Engineer: The target is a Pseudomonas antibiotic biosynthesis monooxygenase family protein: MHINAINTLEVRFAEEPDDSFEQRLAVYRERFEAEQGCVGFSVSRSQLEPHLWLLTGHWANAAQMTEHFHTEGMTELVRELVEYQASVNFASFSKVITED

The starting minibinder, 94 residues long, is: NKKDIKKMIYLLRKQAKIVEKLKKRAEKGEGVEDYIMASLIFRIKLERLFEVVKENPDDKELIEIFKELAEIYKEEFEKLAGIYDDDFFDDFFN

Computed backbone of the complex, before any changes:
Amino acid sequence: MHINAINTLEVRFAEEPDDSFEQRLAVYRERFEAEQGCVGFSVSRSQLEPHLWLLTGHWANAAQMTEHFHTEGMTELVRELVEYQASVNFASFSKVITED
Amino acid sequence: NKKDIKKMIYLLRKQAKIVEKLKKRAEKGEGVEDYIMASLIFRIKLERLFEVVKENPDDKELIEIFKELAEIYKEEFEKLAGIYDDDFFDDFFN
């Protein structure tokens, strides 16, 4: 399954999240990866800014990515990030160079 | 506490500026998904501030700040006309 759309949540935490949050992120990742059209979901930390994290979804197409934005799981994740007083920046991207 | 509340307000104002910028692009059909998600983030932060307002019913300055920010949310969503009457807080989270 090819990746044709991606979304990012750029998260800057005010306080370092605890281990229980990382465990819940693993559950969110599993949940999202089970959604139709999800090729992968990753959680990354900036090498230079330890409170800056990047959550990335990889999708087969824009329609399936957009359906994900309206799920309970996405809303629940955003609520948790707000509880950490995080700065959250969402962005979505389409594939520019396609393969035949 | 008051320091945490000031930070909540700061982040919420920052998010409002992001939503406003994205709205202008979305009106041209550009980045509609980004606008929708930025608006969701703004709404969730506003809901959290509302809980703090309910816990501080005598803080008139906080209430006025919340009303200001909630007005921005009203302008971004079509169902909000008339919400700022006596029932605003109940209608907002209905």
């Amino acid at each position: 399954m090819h990746i044709n759309a991606i979304n990012t949540l750029e998260v800057r935490f005010a306080e370092e999240p605890d281990d229980s949050f990382e465990q819940r992120l693993a559950v969110y990742r599993e949940r999202f990866e089970a959604e139709q059209g999800c090729v992968g979901f990753s959680v990354s930390r900036s090498q230079l800014e330890p409170h800056l994290w990047l959550l990335t979804g990889h999708w087969a197409n824009a329609a399936q990515m957009t359906e994900h934005f309206h799920t309970e799981g996405m809303t629940e994740l955003v609520r948790e990030l707000v509880e950490y007083q995080a700065s959250v920046n969402f962005a979505s991207f389409s594939k520019v160079i396609t393969e035949d | 506490n008051k320091k945490d509340i000031k930070k909540m307000i700061y982040l919420l104002r920052k998010q409002a500026k992001i939503v406003e910028k994205l709205k202008k692009r979305a009106e041209k059909g550009e980045g509609v998904e980004d606008y929708i998600m930025a608006s969701l983030i703004f709404r969730i932060k506003l809901e959290r501030l509302f809980e703090v307002v309910k816990e501080n019913p005598d803080d008139k300055e906080l209430i006025e700040i919340f009303k200001e920010l909630a007005e921005i949310y009203k302008e971004e969503f079509e169902k909000l006309a008339g919400i700022y009457d006596d029932d605003f807080f109940d209608d907002f989270f209905n």

Where do they meet?

Analyst: The binder's second helix lies across the target's helical Phe69, Met74, Val78 and Val82 and its strand residues Val88 and Phe90. Beside this hydrophobic patch, binder Glu47 and Arg48 pair with target Arg79 and Glu83, while the binder's first helix reaches target Gln85. All structures and outcomes here are computed, with no experiment to confirm them.

Engineer: Would I44L be a step backward for this binder?

Analyst: No, a predicted step forward, so it becomes the current lead. Binder Ile44 touches target Val78, Arg79 and Val82; leucine keeps Val78 and Arg79 but leaves Val82. Contacts alone don't explain the gain, though leucine generally suits a helix better.

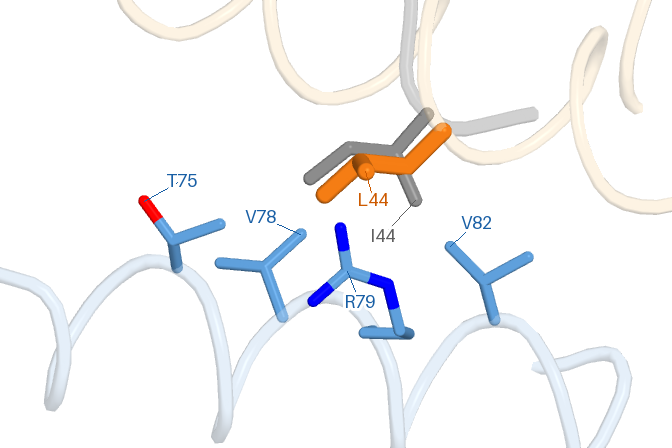
I44L beside target Val78, Arg79 and Val82, with the old side chain gray, the new one orange and target residues blue. These views use one predicted model apiece and draw its polar contacts as dashes; the description keeps to bonds found in a majority of the models.

Engineer: Would E33K/D34N/M37N/K45R likely compromise the binder's hold?

Analyst: Yes, severely, by prediction. Binder position 34 loses its hydrogen bond to target Ser92 and its packing on Phe90, Asn37 loses target Met74, and Lys33 trades target Phe69 for Thr66. Arg45 keeps lysine's contacts. The damage probably lies around Phe90, but no single change can be blamed.

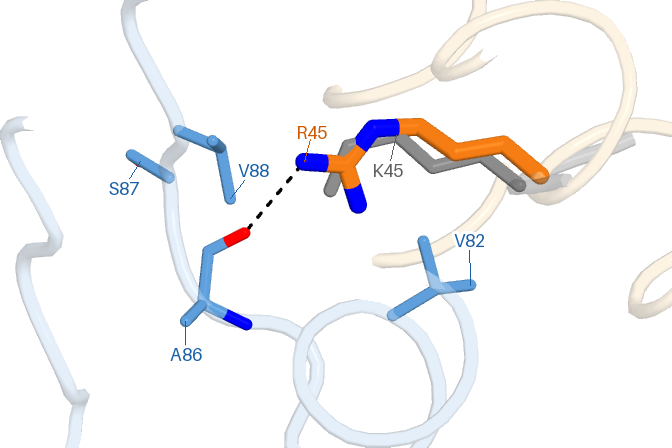
K45R beside target Val82 and Ala86.

Engineer: Does K7V/M8A/Q15E/L44Q improve binding, or is it a liability?

Analyst: It's a major predicted liability, leaving no reliable binding arrangement. In the current lead, binder Lys7 and Gln15 only graze the target, Met8 rests on target Gln85, and Leu44 on Val78 and Arg79. Polar glutamine at that greasy spot is one suspect.

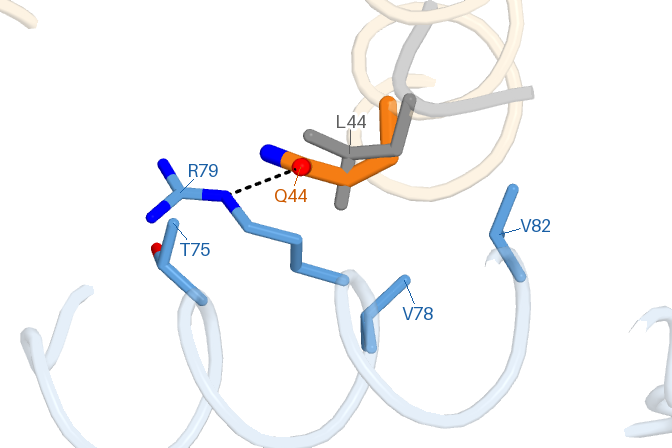
L44Q beside target Val78, Arg79 and Val82.

Engineer: What's your verdict on D4R: a help, a hindrance, or neither?

Analyst: Neither, in the model, so it isn't kept. Binder Asp4 hardly reaches target Gln85, whereas Arg4 packs there and makes a backbone hydrogen bond. Meanwhile binder Glu47 loses its salt bridge to target Arg79, perhaps offsetting that.

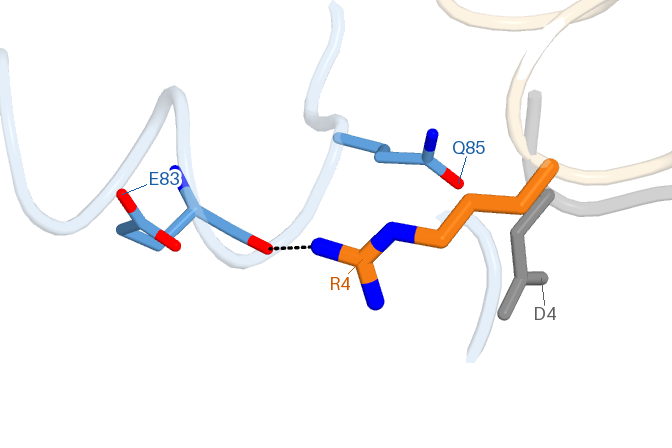
D4R beside target Glu83 and Gln85.

Engineer: If M37H went in, would the complex be more or less stable?

Analyst: Much less stable, the prediction says, with no trustworthy placement. Binder Met37 nestles among target Phe69, Met74 and Phe90. A rigid, polar ring presumably cannot replace a flexible, oily chain there.

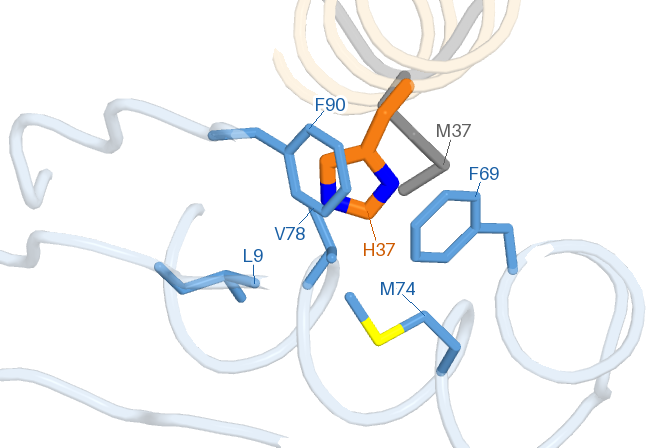
M37H beside target Phe69, Met74 and Phe90.

Engineer: Would I41D set the binder back?

Analyst: Yes, predicted binding worsens sharply, and the docking becomes uncertain. Binder Ile41 packs against target Val88. Aspartate would probably bury a charge in hydrophobic surroundings, giving up water with nothing to compensate.

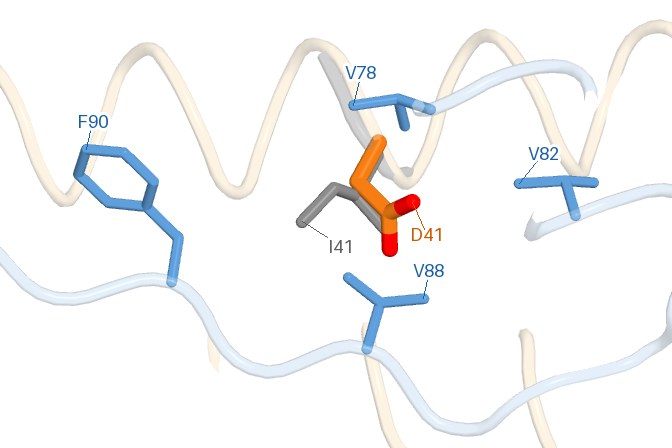
I41D, laid onto the earlier design's pose, beside target Val78, Val82, Val88 and Phe90.

Engineer: Is L11I/D34L/I41F/E47R likely to loosen the grip?

Analyst: Yes, the expected grip is far weaker, with no credible complex. Binder Leu11 normally covers target Gln85 and Ser87. Leu34 cannot keep the side-chain hydrogen bond to target Ser92, Phe41 may crowd Val88, and Arg47 would face like-charged Arg79. Any of these could contribute.

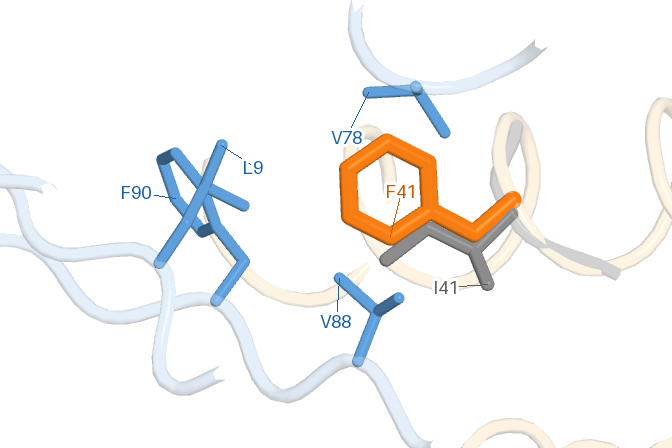
I41F, laid onto the earlier design's pose, beside target Val88 and Phe90.

Engineer: Is D4E/I41K/E47D/R48V an improvement or a liability?

Analyst: A serious predicted liability, again without a dependable fit. Binder positions 4 and 48 make only glancing contact in the current lead, and Asp47 shortens the reach toward target Arg79. Lys41 puts a charge by target Val88, echoing I41D, although this mutant doesn't isolate it.

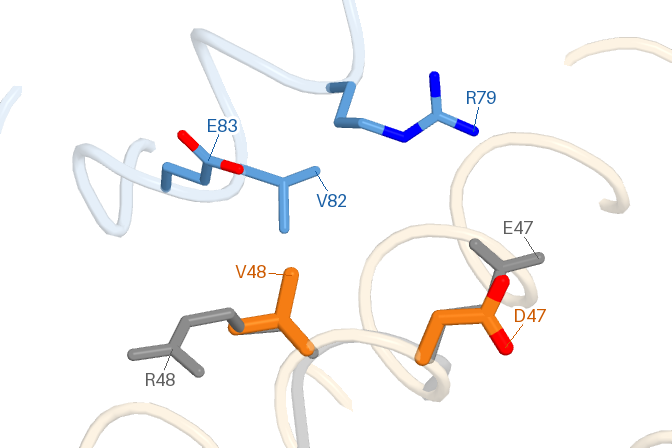
E47D/R48V, laid onto the earlier design's pose, beside target Arg79, Val82 and Glu83.

Engineer: How do you judge K7R: help, hindrance, or neither?

Analyst: A help to predicted binding, and it joins I44L in the current lead. Binder Lys7 only skims target Ala14 and Gln85. Arginine packs on Ala14 and hydrogen-bonds to the Gln85 backbone, apparently outweighing the loss of binder Glu47's salt bridge.

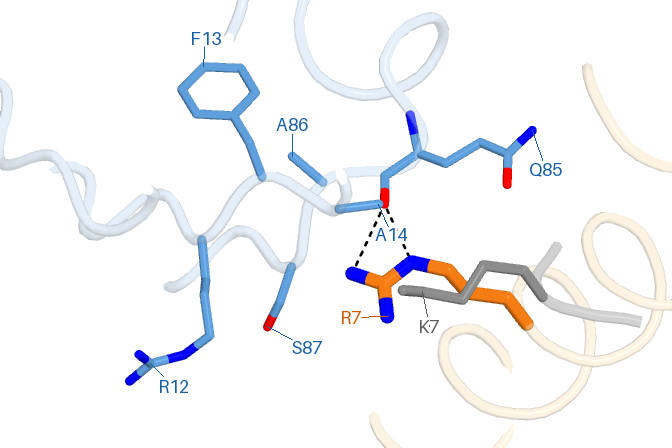
K7R beside target Ala14 and Gln85.

Engineer: With R7E, would the complex be more or less stable?

Analyst: Less stable, as modelled, so Arg7 stays. Glutamate loses both the packing on target Ala14 and the bond to Gln85. It is shorter and cannot donate a hydrogen bond to a backbone carbonyl, which plausibly explains the decline.

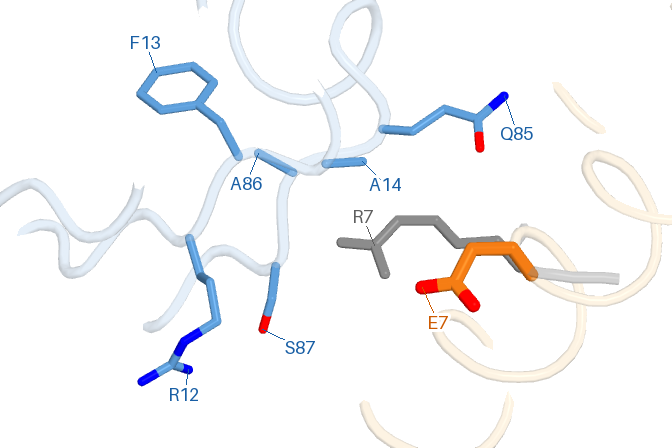
R7E beside target Ala14 and Gln85.

Engineer: Would D4R/M8L/E33D/R48K be a step backward?

Analyst: No, a computed step forward, and all are carried on. Binder Arg4 hydrogen-bonds to target Glu83's backbone, Lys48 forms a salt bridge with Glu83, and Asp33 moves a hydrogen bond from target His70 to Thr66. Leu8 lets go of target Gln85, while binder Glu47 regains target Arg79. Credit can't be divided, and D4R alone was neutral earlier.

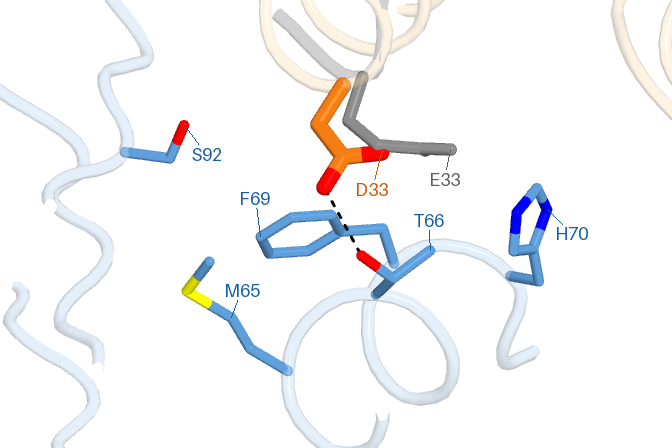
E33D beside target Thr66, Phe69 and His70.

Engineer: Would K45Q likely compromise the hold?

Analyst: Unlikely; the predicted hold tightens, making this the current lead. Gln45 still packs on target Val82 but loses lysine's hydrogen bond to the Ala86 backbone. Binder Arg4 and Leu11 gain contacts with target Gln85, so the binder may settle differently, but the cause is unclear.

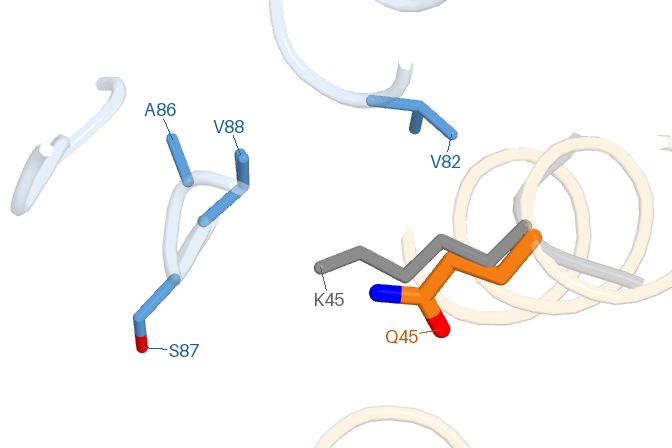
K45Q beside target Val82 and Ala86.

Engineer: Does D33T improve binding, or detract from it?

Analyst: It detracts from predicted binding, so Asp33 remains. Threonine keeps target Phe69 and reaches Phe90 but gives up Thr66, hydrogen bond included. Binder Ile36 also leaves target His70. The polar link seems worth more than the new packing.

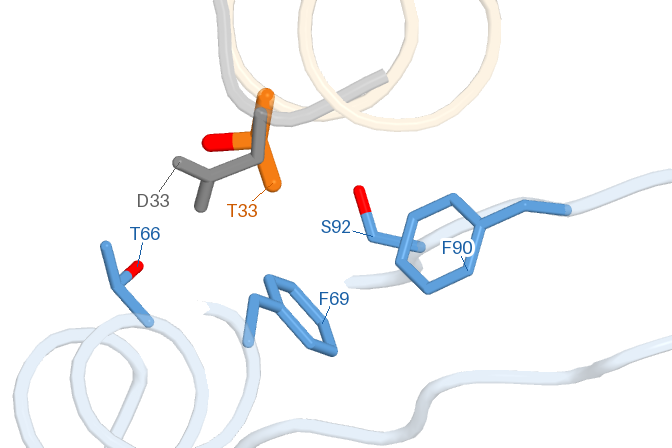
D33T beside target Thr66, Phe69 and Phe90.

Engineer: And your verdict on R7V/L8N/L11P/D34S?

Analyst: A large hindrance in the model. Binder Val7 loses target Ala14 and the Gln85 hydrogen bond, Pro11 loses Gln85, and Ser34 keeps target Phe90 but drops the bond to Ser92. Position 8 stays marginal. Proline may also distort the first helix, so several causes are possible.

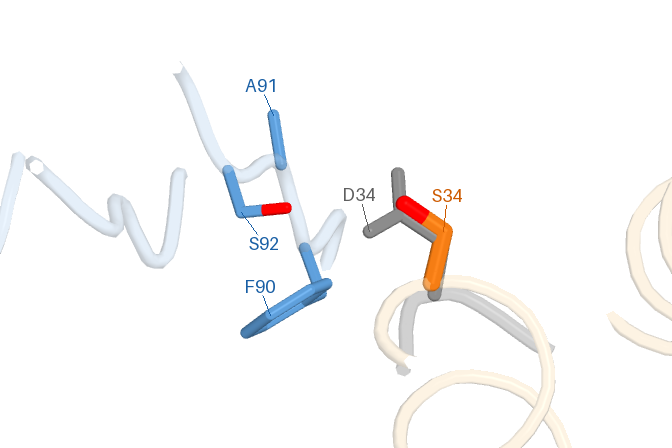
D34S beside target Phe90 and Ser92.

Engineer: If L8M/Y35F/L44I/Q45R went in, would stability rise or fall?

Analyst: The complex is predicted to be about equally stable, so the current lead stands. Binder Ile44 regains target Val82, and Arg45 bonds to the target's Ala86 backbone, while positions 8 and 35 contribute little contact. Although I44L helped alone, its reversal is tolerated in this company; effects may cancel.

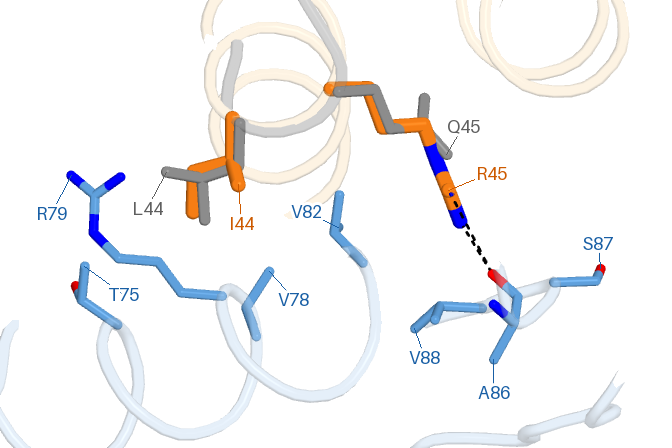
L44I/Q45R beside target Val78, Arg79, Val82 and Ala86.

Engineer: Would I18K move the binder backward?

Analyst: No, the prediction is more like standing still, and it isn't adopted. Binder Ile18 has no lasting target contact, while lysine hydrogen-bonds to target Asn89. An exposed bond probably gains little over bonding to water.

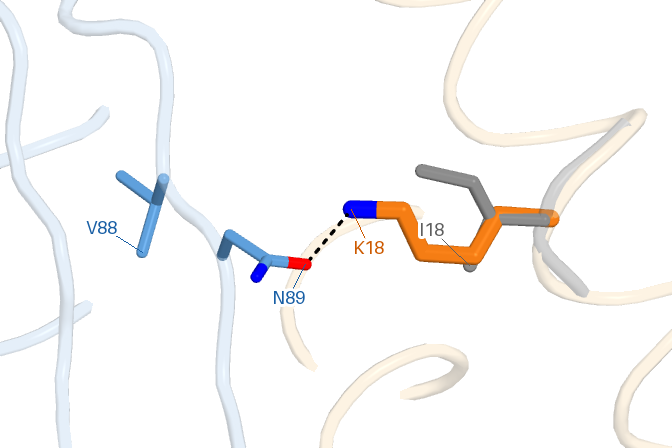
I18K beside target Val88 and Asn89.

Engineer: Which design comes out best overall?

Analyst: The one carrying D4R/K7R/M8L/E33D/I44L/K45Q/R48K, with a confidently modelled interface and far better predicted binding than the start: NKKRIKRLIYLLRKQAKIVEKLKKRAEKGEGVDDYIMASLIFRLQLEKLFEVVKENPDDKELIEIFKELAEIYKEEFEKLAGIYDDDFFDDFFN

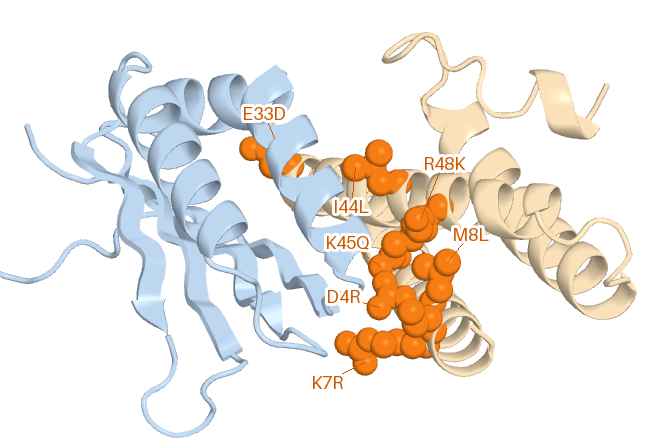
The final complex, with the target pale blue, the binder pale orange and side chains that differ from the start as orange spheres.

Engineer: So what does this target want from a binder?

Analyst: The predictions favor a hydrophobic center: binder Met37 against target Phe69, Met74 and Phe90, Ile41 against Val88, and Leu44 against Val78 and Arg79. Around it, they favor binder Arg7 bonding to target Gln85's backbone, Asp33 bonding to Thr66, and neutral Gln45 on Val82. The best design also has binder Asp34 bonding to target Ser92, Lys48 pairing with Glu83, and Arg4 and Leu11 on Gln85, though none shows a benefit in isolation.

They argue against histidine at binder position 37, a charge at 41, glutamate at 7 and threonine at 33, and, less conclusively, against a polar residue at 44 or proline at 11. An extra hydrogen bond at the rim does not by itself promise better predicted binding.